Q: What is the target, and where does the binder sit?

A: The target is the FAD assembly factor SdhE. The binder, a nanobody, sits across a patch of helices and loops that offers hydrophobic side chains, charged groups and exposed backbone. Every structure and binding effect here is computed rather than measured.

Q: The target sequence is: MDRDTRLKRLRFRAWHRGTKEADLLVGGYFDQLAAGWSDAEIDWFETLLEEQDVDIMAWALGSQPVPPQWQGPMMDRLRQLDYIPVEK

The starting nanobody is: QGQLVESGGGLVQPGGSLRLSCADAGDVSNILLAAWYRQAPGKERELVARITDSGSTNYADFVKGRFTISRDNAKSTLYLQMNSLKPEDTAMYYCARLKFVRRRDKLYMYWGQGTRVTVSA

The two are predicted to dock like this:
């Protein structure tokens, strides 16, 4: 599967989580950052999407600690929340 | 709307303390988290501390126990107690709130205008 096809499938998964909050957070993260990802970063994100949305949201917002296997620069970026649109 | 108003910044000597405040006059019932960010000249804005609706707190590694985030019981005012200040803490400090606006089905980050903290000998 080429990179562009893989990213299109990941975008669909990122935006179709099951709650609006998760869609907007996970999908927004993908849309802002994914164009610059290496293959390893794409792999990381794809594997993260297999986790439950309640867990992903808890890690991203900080209501639960991040498990060691998810710690790292990609999770740090997800937790920065700077990809969320600014209300004007 | 300019709903977030920061205060408490200023000039302080190394080792000193400041208490930042951020008042939110808007609806606080849909806040997922509140946070303080900072931006030093020529650097990207970075998270300093945050508190979730449930009260869980997180701090950037550089804080090293020197800062404490808190809020009042109504969740309308956010605080950052800053102790043992260092010159590298010099930055513009911003209050932020992550809100889910159900009417629009949107997440928004609301930002204040910032309060300046200068730490110099």

How are the variants compared?

A: Each mutates the working design, the best nanobody so far, and is judged against it. Numbering is sequential along each chain, without an antibody scheme.

Q: Binder Ser56, in CDR2, rests against target Ser63. Does Ser56Asp improve, impair or maintain binding?

A: It likely maintains predicted binding and is not kept. Aspartate still meets Ser63, apparently with little use for its charge. Target Glu87 gains a hydrogen bond from binder Tyr110 but loses its backbone bond with binder Met109.

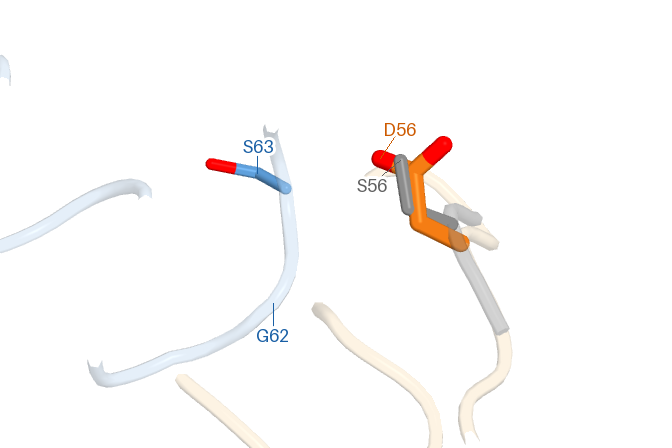
Ser56Asp is shown by target Gly62 and Ser63, with the old side chain gray, the new one orange and target residues blue. In every panel, a dashed line is a polar contact in that particular model; a bond that most other predictions lack is treated as absent in the text.

Q: Leu33, in CDR1, packs against target Leu61 and Leu81. Is the Leu33Phe variant predicted to bind more strongly?

A: No, it is predicted to bind more weakly. No reliable bound arrangement emerges, but a rigid ring may fit poorly against these leucines.

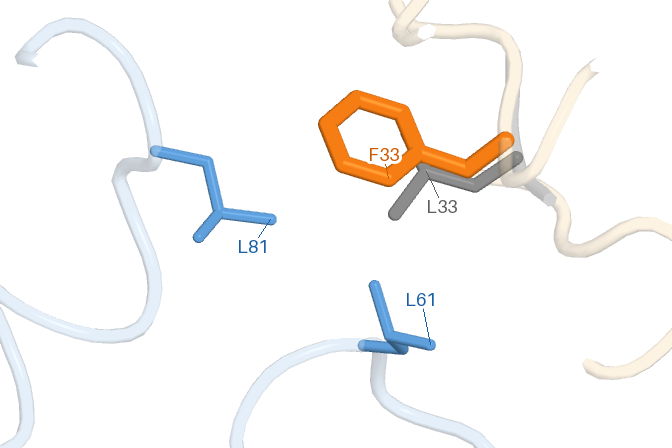
Leu33Phe is shown with target Leu61 and Leu81.

Q: Leu107, in CDR3, touches target Leu24, Leu25 and Ile84. Could Leu107Ala give a tighter hold?

A: No, a looser hold is expected. The new contacts are uncertain, though alanine is probably too short to cover this hydrophobic patch.

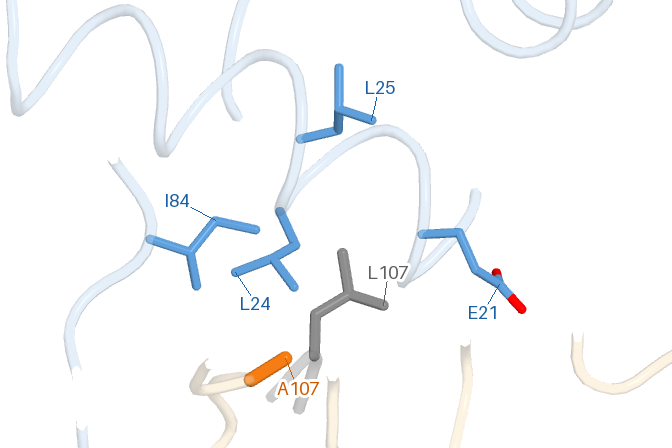
Leu107Ala is shown with target Glu21, Leu24, Leu25 and Ile84.

Q: Back at Ser56, beside target Ser63, what is the estimate for Ser56Tyr?

A: Binding is predicted to stay about level, so serine remains. Tyrosine reaches target Gly62 as well as Ser63, but that extra contact seems to add little.

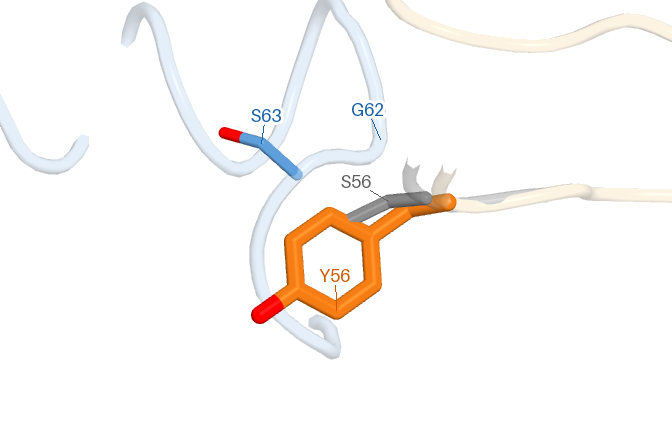
Ser56Tyr is shown with target Gly62 and Ser63.

Q: Arg102, in CDR3, has no lasting contact with the target. Is Arg102Gln predicted to bind more strongly?

A: No, it appears comparable and is set aside. Glutamine finds no steady partner either, which may be why little changes.

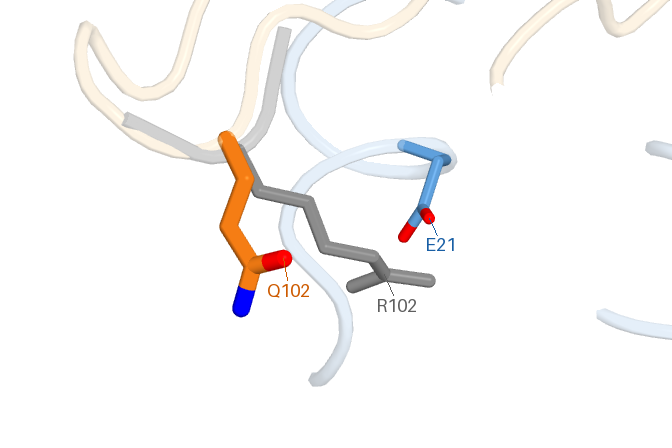
Arg102Gln is shown with target Glu21.

Q: Asp105, also in CDR3, lies against target Lys20. Could Asp105Gly tighten the hold?

A: No, the computed hold is looser, and the binder's placement is unclear. Glycine removes a negative charge near the lysine and may make the loop too flexible.

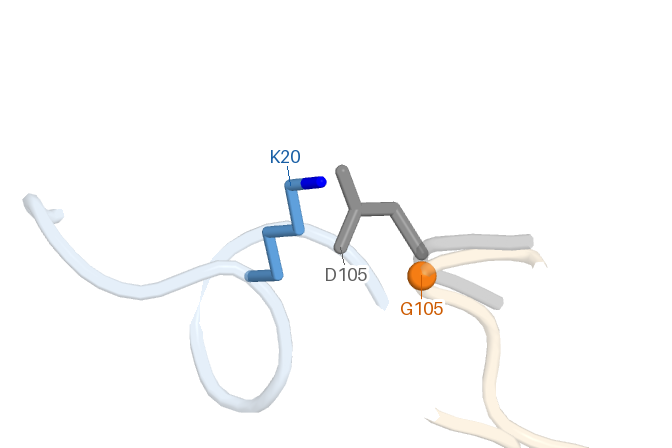
Asp105Gly is shown with target Lys20.

Q: In CDR3, Phe100 covers target Lys20, Glu21 and Leu24, while Arg104 grazes target Glu87. Do Phe100Leu and Arg104Asn together improve, impair or maintain binding?

A: They likely maintain predicted binding and are not adopted. Leu100 retains only Glu21, and Asn104 has no steady contact. Elsewhere, target Glu87 gains a salt bridge with binder Arg103 and a hydrogen bond with binder Tyr110, while losing its backbone bond with binder Met109. Binder Tyr108 also reaches target Val86. The gains may offset the losses.

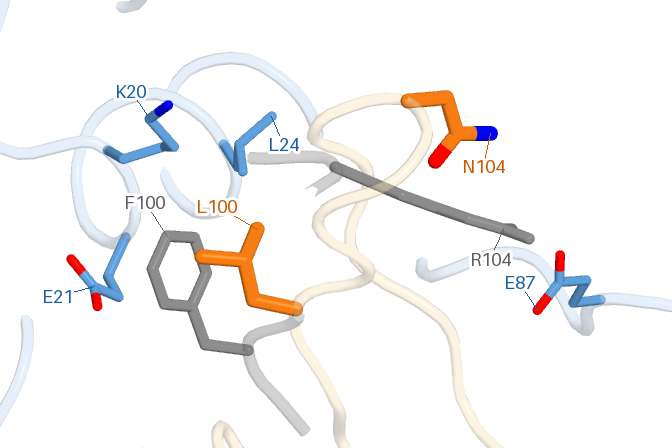
Phe100Leu and Arg104Asn are shown with target Lys20, Glu21, Leu24 and Glu87.

Q: Leu33 still touches target Leu61 and Leu81. Is Leu33Met predicted to bind more strongly?

A: Yes, stronger binding is predicted, and this becomes the working design. Methionine touches only Leu81, so added contact does not explain the gain. Its flexible, unbranched chain may settle more easily than leucine or phenylalanine.

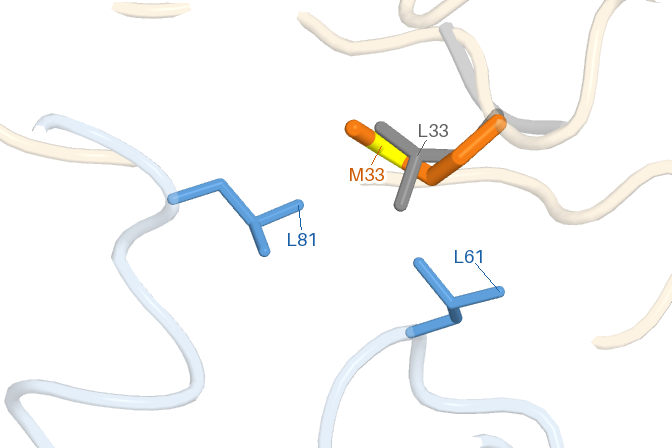
Leu33Met is shown with target Leu61 and Leu81.

Q: Could Ser56Glu, replacing the serine next to target Ser63, give a tighter hold?

A: No, the modelled hold stays similar, and serine is retained. Glutamate keeps the Ser63 contact, while binder Leu107 loses touch with target Leu25. Position 56 seems indifferent to the acidic and aromatic replacements tried.

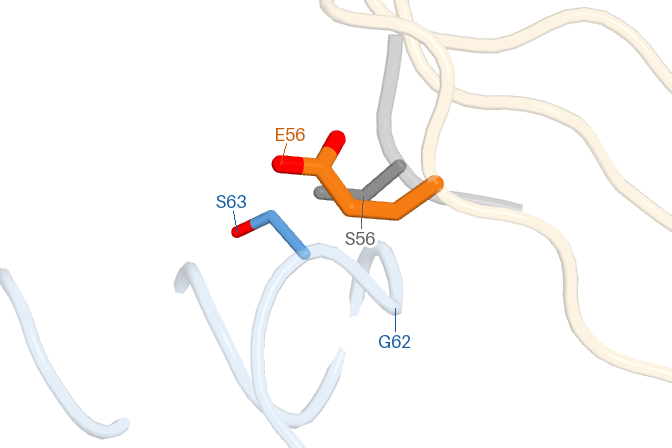
Ser56Glu is shown with target Gly62 and Ser63.

Q: Tyr108, in CDR3, now lies against target Pro85 and Glu87. What is the estimate for Tyr108Lys?

A: It likely impairs predicted binding, and its contacts cannot be assigned with confidence. Lysine near a glutamate sounds attractive, but nonpolar packing against the proline may matter more.

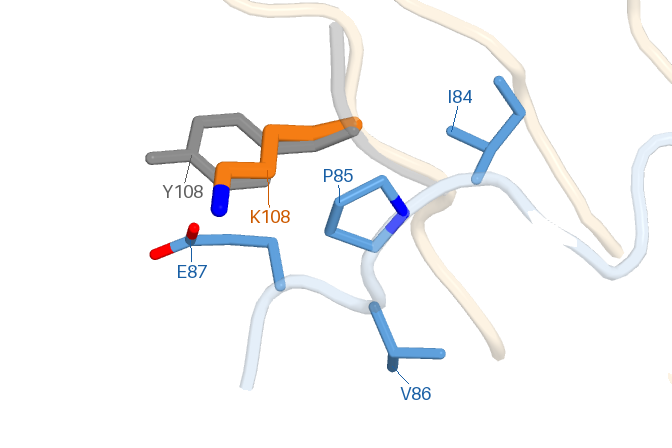
Tyr108Lys is shown with target Ile84, Pro85, Val86 and Glu87.

Q: Phe100 spans target Lys20, Glu21 and Leu24. Is Phe100Asn predicted to bind more strongly?

A: No, weaker binding is predicted, with no dependable structure. A small polar amide probably cannot replace the ring against the leucine and the carbon stems of its charged neighbours.

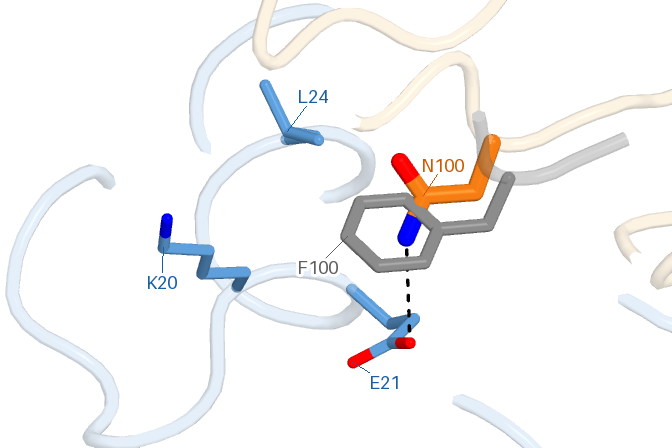
Phe100Asn is shown with target Lys20, Glu21 and Leu24.

Q: Arg50, in CDR2, hydrogen-bonds to the backbone of target Ala60 and Arg79. It also packs against target Leu61 and Arg79, bringing like charges close. Could Arg50Trp tighten the hold?

A: No, a far looser hold is expected. The bound geometry is uncertain, but tryptophan probably cannot reproduce arginine's backbone bonds, a loss that would outweigh any relief from repulsion.

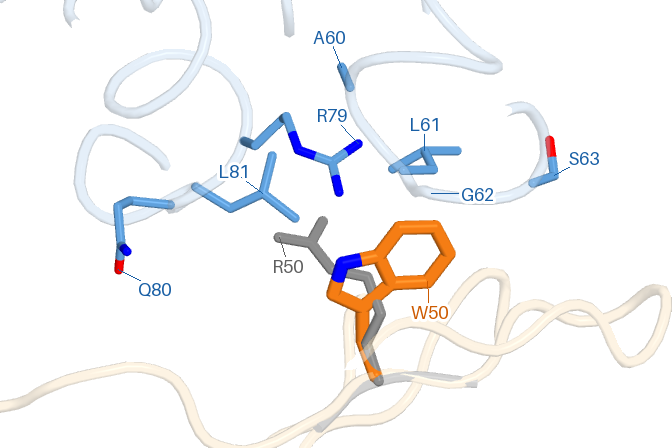
Arg50Trp is laid onto the earlier design's pose, with target residues including Ala60, Leu61 and Arg79.

Q: Returning to Tyr108, against target Pro85 and Glu87, does Tyr108Phe improve, impair or maintain binding?

A: It likely maintains predicted binding, so the working design stands. Phenylalanine keeps those contacts, suggesting that the hydroxyl contributes little.

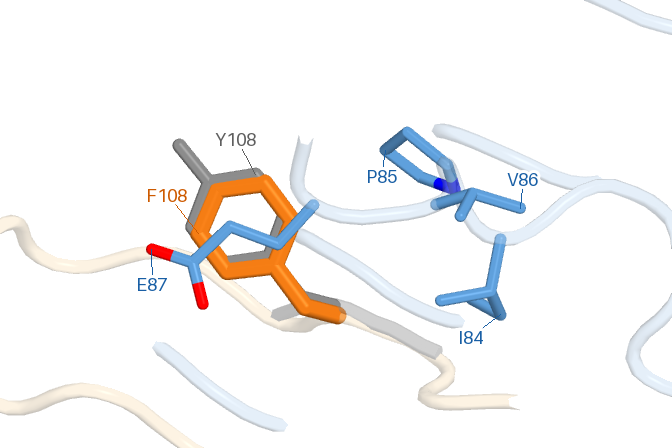
Tyr108Phe is shown with target Ile84, Pro85, Val86 and Glu87.

Q: Is Tyr108Leu, at that same contact with target Pro85 and Glu87, predicted to bind more strongly?

A: Yes, it appears stronger in the predictions and joins the working design. Leucine keeps the same partners, and binder Asn58 gains a hydrogen bond to the backbone of target Gly62. A compact nonpolar side chain may fit this target loop better than a ring or a lysine.

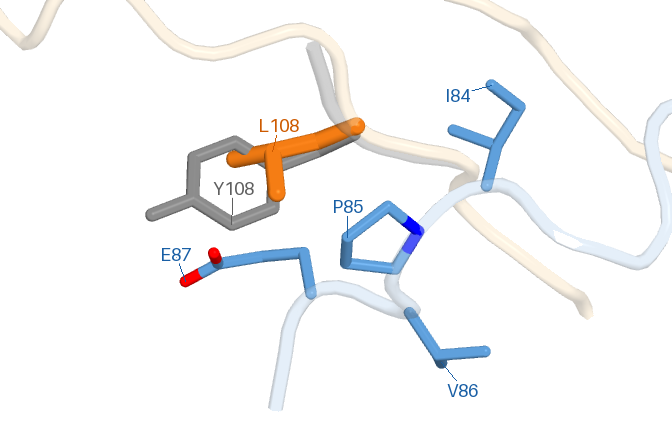
Tyr108Leu is shown with target Ile84, Pro85, Val86 and Glu87.

Q: Arg102 now just brushes target Glu21. Could Arg102Asn give a tighter hold?

A: No, the predicted hold is looser. Asparagine makes no steady contact, binder Arg104 loses a salt bridge to target Glu87, and binder Thr52 parts from target Gly62. Since glutamine is tolerated in the starting design, the cause may be an indirect change in loop shape.

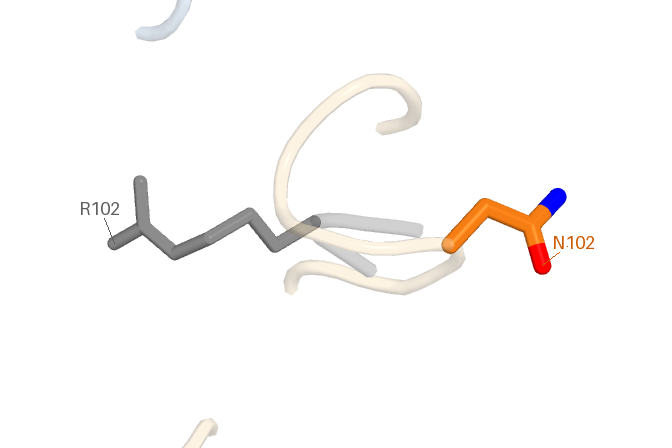
Arg102Asn is shown with the old binder laid onto the new pose and no target residue near enough to draw.

Q: Asn58, in CDR2, touches target Gly62 and bonds to its backbone. What is the estimate for Asn58Glu?

A: It likely improves predicted binding by a large margin, and it is carried forward. Glutamate trades Gly62 for a salt bridge with target Arg79. Binder Arg50 stops packing against that arginine, and binder Tyr37 loses its bond to the backbone of target Gln80. The new charge pair probably outweighs these losses and may ease the repulsion between the arginines.

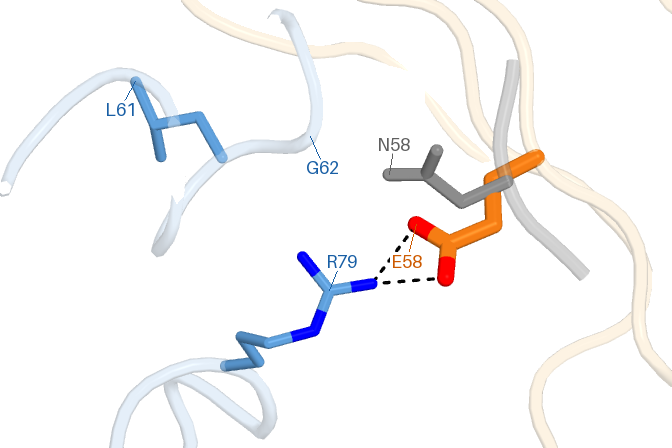
Asn58Glu is shown with target Leu61, Gly62 and Arg79.

Q: Arg50 still touches target Leu61 and bonds to the backbone of target Ala60 and Arg79, near the latter's positive charge. Is Arg50Tyr predicted to bind more strongly?

A: No, it is predicted to bind far more weakly and cannot be placed reliably. As with tryptophan, a ring seems a poor substitute for arginine's reach and hydrogen-bond donors.

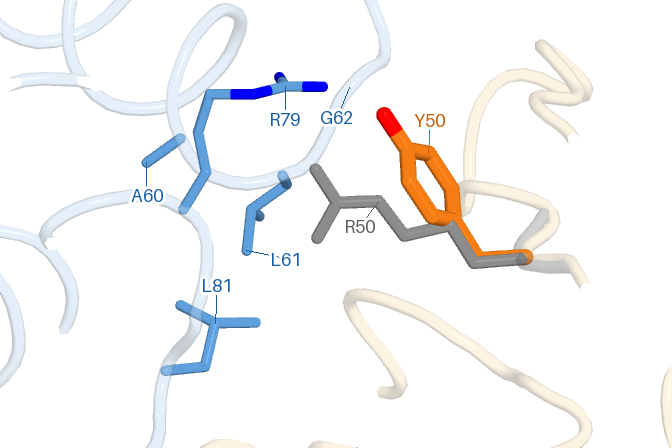
Arg50Tyr is laid onto the earlier design's pose, with target residues including Ala60, Leu61 and Arg79.

Q: Asn30, in CDR1, has no steady target contact, and Ser54, in CDR2, only skims target Ser63. Could Asn30Gly with Ser54Asp tighten the hold?

A: Yes, a tighter hold is computed, and both enter the working design. Gly30 still lacks a partner, Asp54 still skims Ser63, and binder Thr52 loses contact with target Gly62. These contacts do not explain the gain, and neither mutation can be credited alone.

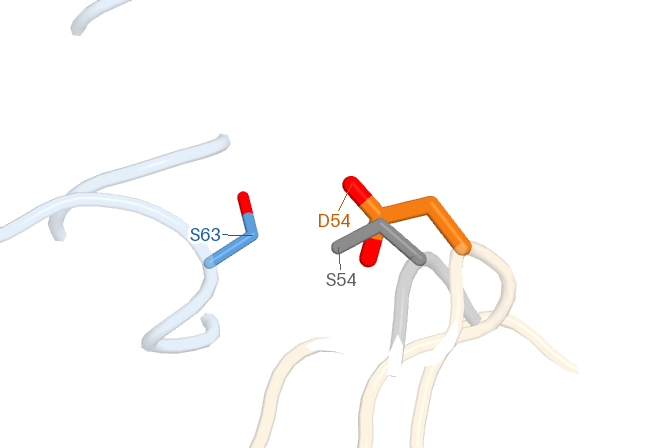
Ser54Asp is shown with target Ser63.

Q: Asp105 meets target Lys20, and Leu108 meets target Pro85 and Glu87. Do Asp105Gly and Leu108Phe together improve, impair or maintain binding?

A: They likely impair predicted binding severely. Gly105 only grazes target Lys20 and Leu24, Phe108 keeps leucine's partners, and binder Met109 shifts from target Leu81 to Ile84. Both mutations may contribute, since the earlier variants favor aspartate at 105 and leucine at 108.

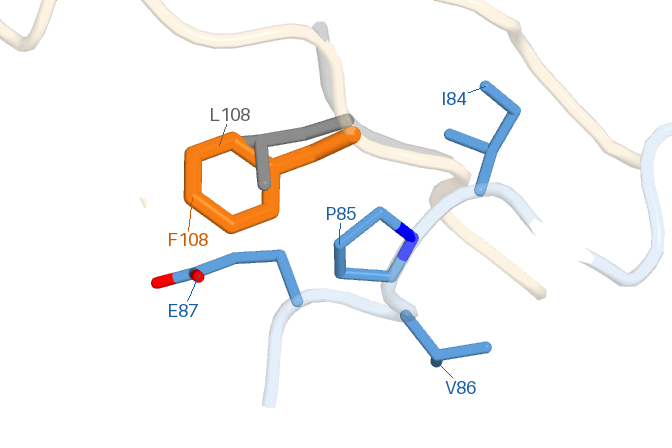
Leu108Phe is shown with target Ile84, Pro85, Val86 and Glu87.

Q: Which design ranks best overall?

A: The one carrying Asn30Gly, Leu33Met, Ser54Asp, Asn58Glu and Tyr108Leu. It is predicted to bind far better than the start, with a confidently modelled interface.

Its sequence is: QGQLVESGGGLVQPGGSLRLSCADAGDVSGILMAAWYRQAPGKERELVARITDDGSTEYADFVKGRFTISRDNAKSTLYLQMNSLKPEDTAMYYCARLKFVRRRDKLLMYWGQGTRVTVSA

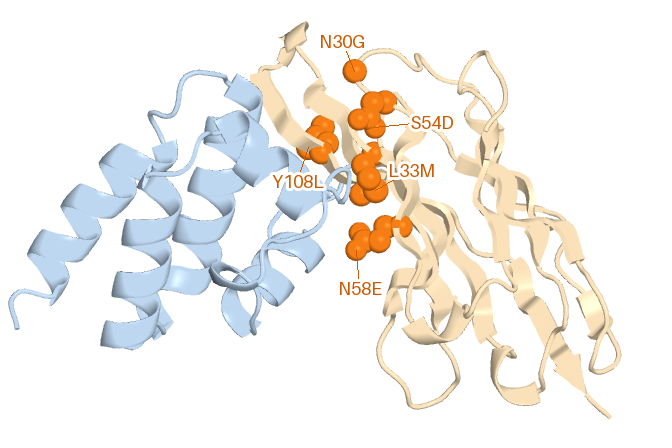
The final complex is shown with the target pale blue, the binder pale orange and side chains that differ from the start as orange spheres.

Q: What does this target want from a binder?

A: In CDR2, the predictions favor Arg50 to bond with the target's backbone and Glu58 to pair with target Arg79. In CDR3, they favor nonpolar packing: Phe100 on the helix bearing target Leu24, Leu107 among target Leu24, Leu25 and Ile84, and Leu108 against target Pro85. Binder Asp105 belongs beside target Lys20, while binder Met109, never mutated here, pairs backbone to backbone with target Pro85 and Glu87.

Within the binder, Met33 and the combination of Gly30 and Asp54 are also favored, although none makes a firm contact in the final model. Position 56 tolerates varied side chains. The predictions argue against aromatic rings at 50, phenylalanine at 33, asparagine at 100 or 102, glycine at 105, alanine at 107 and lysine at 108.